# Design Review: An Antibody Fv on the VapC Nuclease Surface

## The starting design and how it sits

The target is the tRNA(fMet)-specific endonuclease VapC from an unclassified Candidatus Hydrogenedentes bacterium. VapC proteins are toxins that cut RNA. Structures and outcomes alike are in silico predictions, resting on a model's view of the interface; nothing here is measured.

Target: MKAIDTNVLVRFLVCDDADMTERARCLFEQARDKSEPLLIPTLVLLETLWVLRSSYAFSRDTIIESVKQLLVLPSVTFESYGLVRAFIHEATSASTDLADIIIGLQAKTAGAETTMTFDSKAAKSVLFTMMPL

Starting binder: VH: EVQLQQSGAELVRPGASVKLSCTTSGFTITYLYIHWVKQRPEQGLEWIGRLEPSSGKTKYDPKFQGKATITVDTSSNTAYLHLSSLTSEDTAVYYCDGQIGNLPIKYWGPGTSVTVSS VL: DIVMTQSPSSLTVTTGEKVTMTCKSSQSLQYSNYYDMYVTWYQQKPGQSPKLLIYWALVRKSGVPDRFTGSGSGTDFTLSISGVQAEDLAVYYCQNEDSQQYTFGAGTKLELK

Numbering runs sequentially along each chain, not by an antibody scheme. In the starting design, heavy CDR-H3 lies across target Phe12, Leu13, Ser66, Gln69 and Leu70, with heavy Leu103 making the broadest contact. Heavy CDR-H1 and CDR-H2 cover the loop at target Cys15 to Asp17, along with Val14, Tyr56 and Phe58. The light chain borders target Arg32, Glu65, Lys68, Val72 and Leu73.

## CDR-H3 and the light chain's first loop

The first variant combines heavy Ile105Phe with light Asn33Leu. Heavy Ile105, in CDR-H3, rests on target Ser66; light Asn33, in CDR-L1, has no steady contact. Together the changes seem to hurt predicted binding badly, so the parent sequence stays as it is. The model settles on no clear position for either new side chain, so the contacts do not explain the drop.

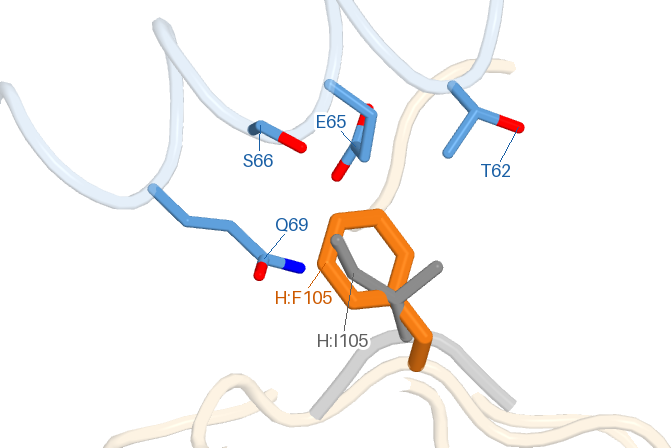
Heavy Ile105Phe near target Thr62, Glu65, Ser66 and Gln69, with the old side chain gray, the new one orange and the target blue. These views use one predicted model apiece and draw its polar contacts as dashes; a bond that most other predictions lack is treated as absent in the text.

The next variant pairs heavy Pro104Gln with light Tyr35Val. Heavy Pro104 sits against target Gln69 and bonds to it through its backbone; light Tyr35, in CDR-L1, touches nothing steadily. If both changes are introduced, binding is predicted to improve greatly, and both join the parent sequence. Heavy Gln104 keeps the backbone hydrogen bond, and heavy Ile105 now also reaches target Thr62. A polar side chain may suit the space beside Gln69 better than proline, though the light change shares any credit.

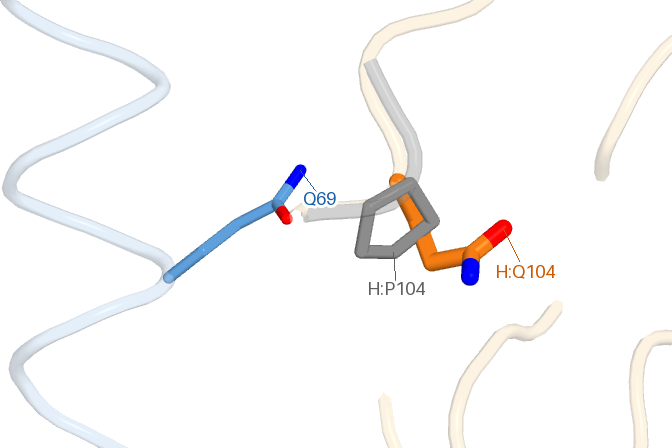
Heavy Pro104Gln beside target Gln69.

Light Gln30Leu and light Asn33Ser come next, both in CDR-L1. Light Gln30 has no steady contact, and light Asn33 only grazes target Ser35. If the binder takes on this pair, its engagement with the target will likely be preserved, at about the same level; neither change is carried forward. Light Leu30 still touches nothing steadily, and light Ser33 grazes target Asp33. Positions this marginal probably have little to lose.

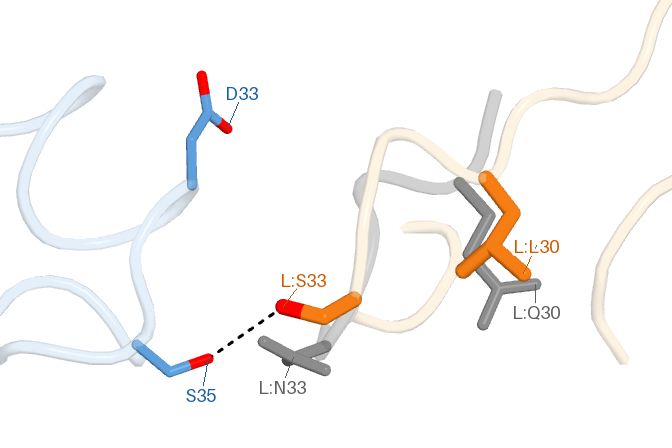
Light Asn33Ser and light Gln30Leu near target Asp33 and Ser35.

## Toward Cys15 and Arg32

This variant brings together heavy Gly101Lys, heavy Ile105Leu and light Tyr31Lys. Heavy Gly101 brushes target Phe12 through Cys15, heavy Ile105 rests on Thr62, Glu65 and Ser66, and light Tyr31 lies on Arg32 and Asp33. Relative to the parent sequence, the combination probably binds far worse, and it is dropped. Heavy Lys101 now presses on Cys15, heavy Leu105 keeps only Glu65, and light Lys31 has no steady contact. Heavy Pro53 and Ser54 also lose their contacts with Cys15. Lysine's bulk in place of glycine may crowd this area, but the three changes are not separated.

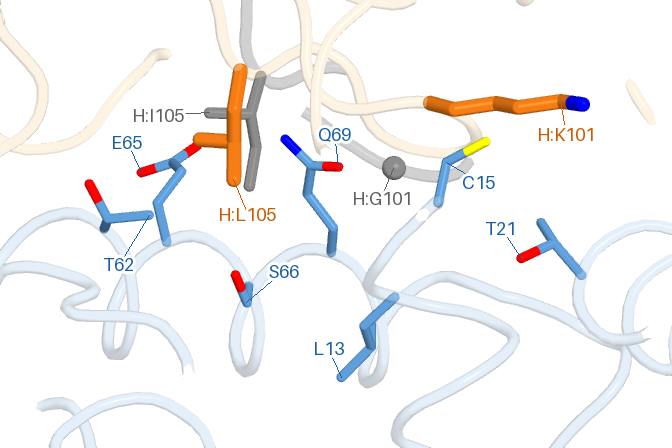
Heavy Ile105Leu and heavy Gly101Lys near target Leu13, Cys15, Thr21, Thr62, Glu65, Ser66 and Gln69.

Next, heavy Tyr31Lys joins light Tyr31Arg. Heavy Tyr31, in CDR-H1, covers target Val14, Asp16 and Tyr56; light Tyr31 again lies on Arg32 and Asp33. The pair seems to hurt predicted binding, and the parent sequence is unchanged. Heavy Lys31 keeps only Tyr56, while light Arg31 sits close to target Arg32, where two positive charges would be expected to repel.

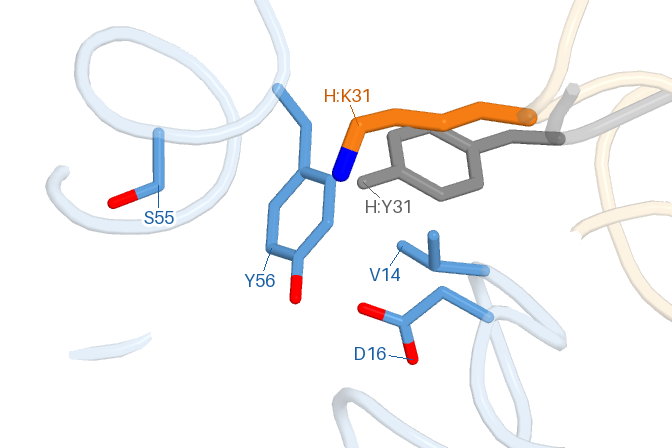
Heavy Tyr31Lys near target Val14, Asp16, Ser55 and Tyr56.

Heavy Gln104Pro, which restores the original residue, is then tried with light Met37Arg. Heavy Gln104 holds its backbone hydrogen bond to target Gln69; light Met37, in CDR-L1, has no steady contact. If these changes are introduced, binding to the target is predicted to weaken greatly, so heavy Gln104 and light Met37 stay. Heavy Pro104 rests on Gln69 but without the backbone bond, and light Arg37 finds no steady partner. Losing that bond may contribute, although proline did make it in the starting design.

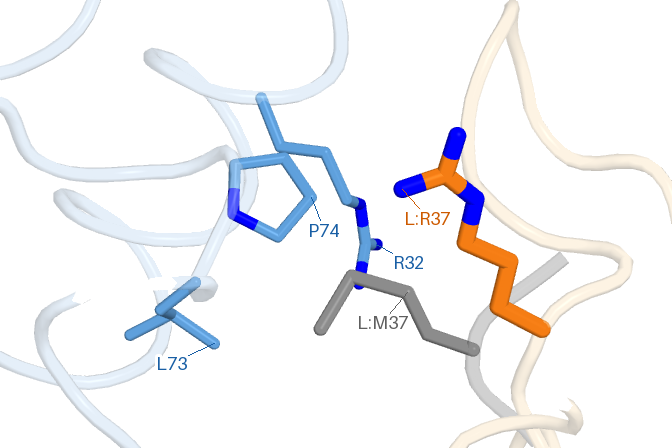
Light Met37Arg near target Arg32, Leu73 and Pro74.

## CDR-H2, CDR-L2 and the edge of CDR-H1

Here heavy Ser55Thr is combined with light Ser62Ala. Heavy Ser55, in CDR-H2, grazes target Ala18, while light Ser62, in CDR-L2, hydrogen-bonds to Glu65 and Lys68. If the binder takes on both, its engagement with the target will likely be impaired, and neither is kept. Heavy Thr55 makes fuller contact with Ala18, but light Ala62 only skims Glu65 and Lys68. Alanine's side chain cannot form hydrogen bonds, which may account for some of the loss.

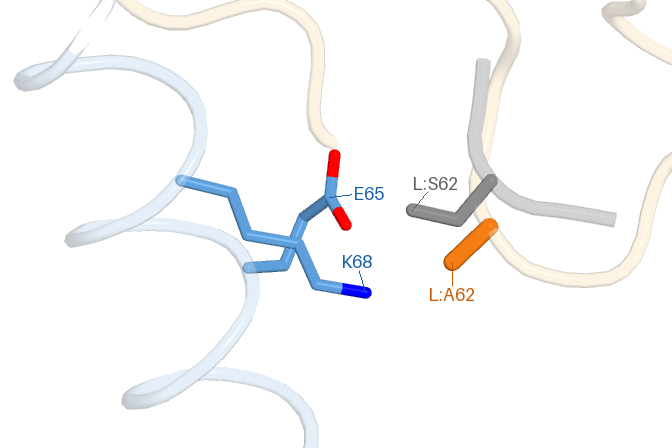
Light Ser62Ala near target Glu65 and Lys68.

Heavy Leu103His and light Val59Met follow. Heavy Leu103 fills the space among target Phe12, Leu13, Ser66 and Gln69; light Val59, in CDR-L2, rests on Val72. Relative to the parent sequence, this variant probably binds far worse, and the parent stays. Neither new side chain has a clear modelled position. Histidine is more polar than leucine and may suit the greasy surface of Phe12 and Leu13 poorly, but the light change could also matter.

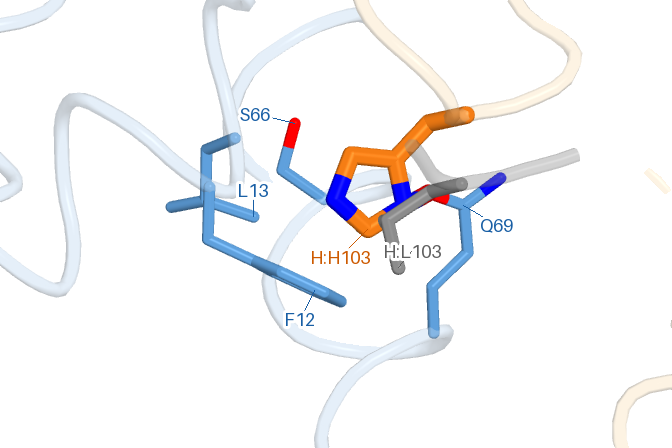
Heavy Leu103His near target Phe12, Leu13, Ser66 and Gln69.

The next variant carries heavy Phe27Arg, heavy Thr30Lys and light Gln100Arg. Heavy Phe27, in CDR-H1, lies on target Phe58; heavy Thr30 and light Gln100 have no steady contacts. The trio seems to help predicted binding, and all three changes enter the parent sequence. Heavy Arg27 still touches Phe58, and its side chain hydrogen-bonds to the backbone of target Tyr56. Heavy Glu52 gains a salt bridge with target Arg25, while heavy Tyr31 loses Val14 and Tyr56. Arginine's added polarity may help, but no single change is isolated.

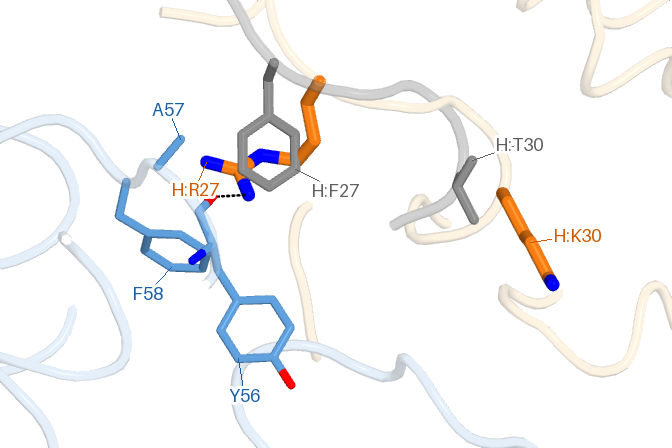
Heavy Phe27Arg and heavy Thr30Lys near target Tyr56, Ala57 and Phe58.

## Back to the central leucine and the loop rims

Heavy Ser54Asp, heavy Leu103Val and light Ser32Thr are tested together. Heavy Ser54 bonds through its side chain to the backbone of target Cys15 and touches Asp17 and Ala18. Heavy Leu103 spans Phe12, Leu13, Ser66, Gln69 and Leu70, and light Ser32 skims Ser35. If all three are introduced, binding is predicted to weaken greatly, and none is adopted. Heavy Asp54 bonds to the backbone of Ala18 instead of Cys15, heavy Val103 reaches only Leu13 and Gln69, and light Thr32 has no steady contact. Valine is smaller than leucine and probably fills the site less well.

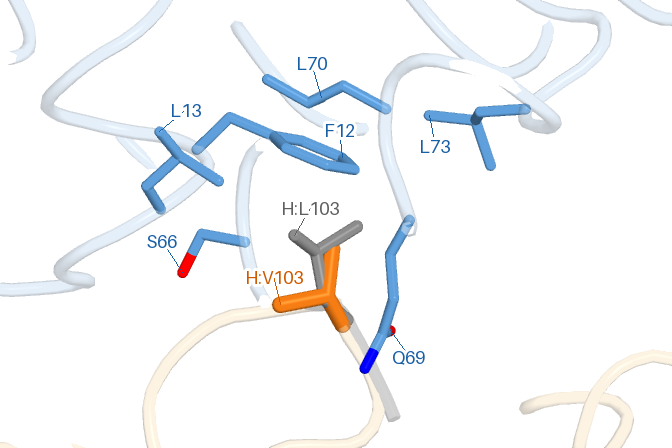
Heavy Leu103Val near target Phe12, Leu13, Ser66, Gln69, Leu70 and Leu73.

Heavy Ser55Asn then appears with light Gln30Leu. Heavy Ser55 grazes target Ala18, and light Gln30 touches nothing steadily. If the binder takes on this pair, its engagement will likely be preserved, at about the same level, and the parent stands. Both positions keep the same faint or absent contacts. The heavy Glu52 salt bridge to target Arg25 disappears, yet the prediction hardly moves, so that bridge may add little here.

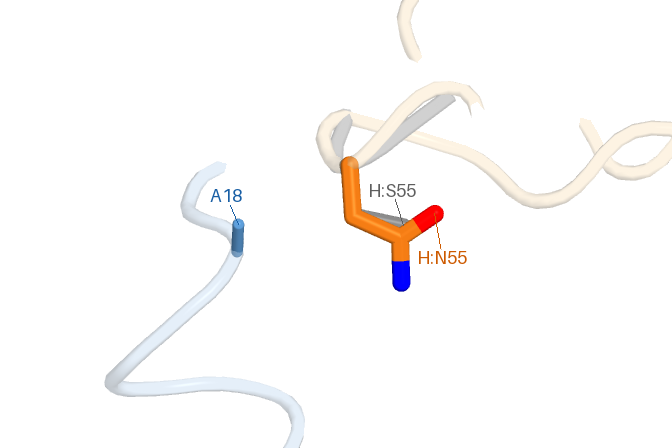
Heavy Ser55Asn beside target Ala18.

Light Val35Thr and light Ser99Thr are next. Light Val35 has no steady contact, and light Ser99, in CDR-L3, brushes target Glu29. Relative to the parent sequence, this variant probably binds about the same, and it is not carried forward. Light Thr35 grazes Val72 and Pro74, while light Thr99 loses its faint touch. Small changes at the rim probably shift little.

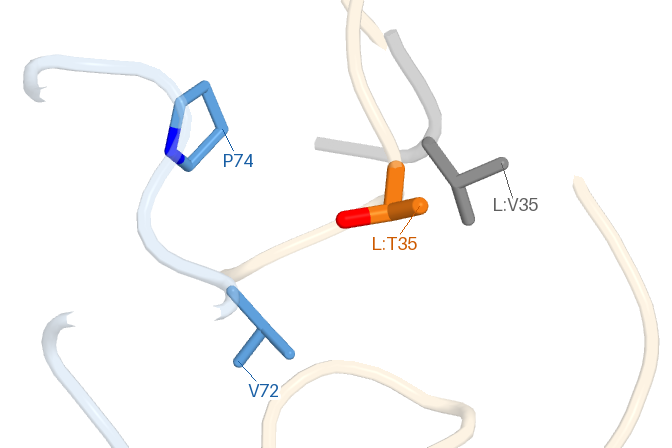
Light Val35Thr near target Val72 and Pro74.

## Cys15, Phe12 and the Gln69 side

Heavy Tyr31His is paired with heavy Pro53Glu. Heavy Tyr31 now rests on target Asp16, and heavy Pro53, in CDR-H2, on Cys15. The pair seems to hurt predicted binding badly, so both original residues remain. Heavy His31 touches Val14, Asp16 and Tyr56, but heavy Glu53 has no steady contact. Losing proline's compact nonpolar contact with Cys15 is one plausible reason.

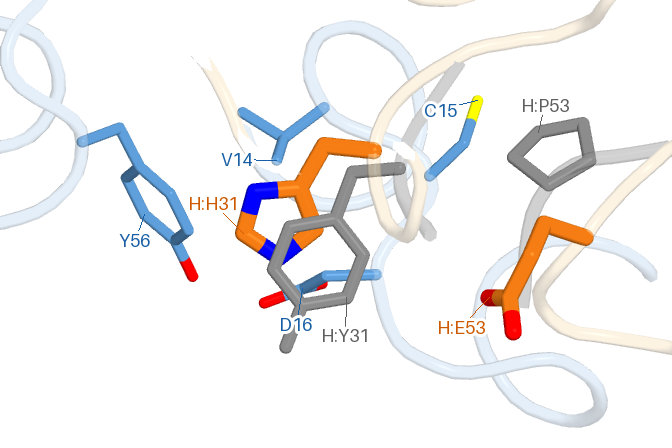
Heavy Tyr31His and heavy Pro53Glu near target Val14, Cys15, Asp16 and Tyr56.

Heavy Pro53Gly, heavy Asn102Pro and light Tyr55Asp form the next variant. Heavy Pro53 rests on target Cys15. Heavy Asn102, in CDR-H3, bonds to the Phe12 backbone through both its side chain and its own backbone. Light Tyr55, a framework residue, lies on Gln69. If these changes are introduced, binding is predicted to weaken greatly, and the parent is kept. None of the new residues has a clear modelled position. Proline lacks asparagine's amide side chain, so it cannot replace that side-chain bond, but the three effects remain entangled.

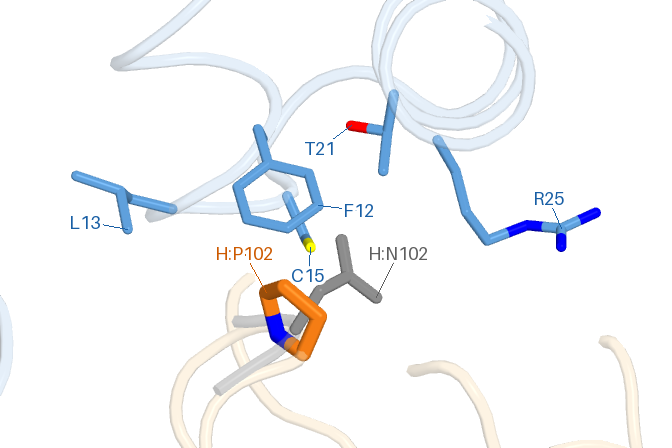
Heavy Asn102Pro near target Phe12, Leu13, Cys15, Thr21 and Arg25.

Heavy Ser55Asp comes with light Tyr55Ser. Heavy Ser55 grazes target Ala18, and light Tyr55 lies on Gln69. If the binder takes on both, its engagement with the target will likely be enhanced, and both enter the parent sequence. Heavy Asp55 makes fuller contact with Ala18, while light Ser55 only skims Gln69. Nearby, light Trp56 gains a hydrogen bond to Gln69, light Val59 touches Lys68, and light Arg60 forms a backbone hydrogen bond to Lys68. The smaller serine may give these neighbors room, though heavy Asp55 shares any credit.

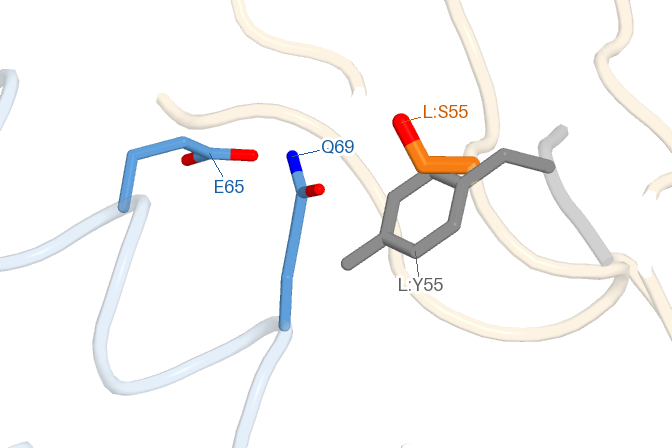
Light Tyr55Ser near target Glu65 and Gln69.

## The final sequence

The last variant is the overall best, and it is predicted to bind far better than the starting design. It carries heavy Phe27Arg, Thr30Lys, Ser55Asp and Pro104Gln, with light Tyr35Val, Tyr55Ser and Gln100Arg.

Final binder: VH: EVQLQQSGAELVRPGASVKLSCTTSGRTIKYLYIHWVKQRPEQGLEWIGRLEPSDGKTKYDPKFQGKATITVDTSSNTAYLHLSSLTSEDTAVYYCDGQIGNLQIKYWGPGTSVTVSS VL: DIVMTQSPSSLTVTTGEKVTMTCKSSQSLQYSNYVDMYVTWYQQKPGQSPKLLISWALVRKSGVPDRFTGSGSGTDFTLSISGVQAEDLAVYYCQNEDSRQYTFGAGTKLELK

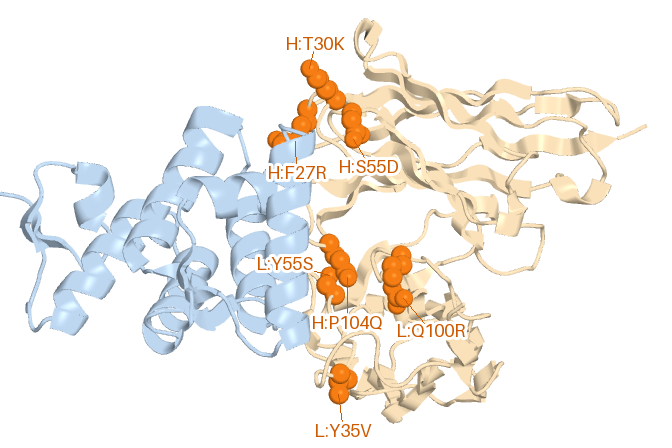
The whole final complex, target pale blue and binder pale orange, with side chains that differ from the start as orange spheres.

## What this target wants from a binder

The predictions favor a greasy, well-filled center. Keep leucine at heavy 103 against target Phe12, Leu13 and Leu70: histidine and valine both fall in far weaker variants, though always with other changes. Isoleucine at heavy 105 is the safer choice for similar reasons, with the same doubt. Asparagine at heavy 102 suits the exposed Phe12 backbone, and glutamine at heavy 104 is favored beside Gln69.

Around the Cys15 loop, the predictions favor a compact proline at heavy 53, serine at heavy 54 and tyrosine at heavy 31. Arginine at heavy 27 can serve both Phe58 and the Tyr56 backbone. Heavy 55 tolerates asparagine, and aspartate appears in the best design.

On the light chain, keep serine at 62 for its polar contacts with Glu65 and, in some models, Lys68. Tyrosine at 31 looks safer than a positive residue near Arg32. A small residue at 55 is worth keeping, while position 30 accepts leucine with little predicted effect. Avoid trimming or polarizing the central leucine, giving up the contact on Cys15, or placing positive charge beside Arg32. Most of these changes were tested in company, so single changes would be the clearest next check.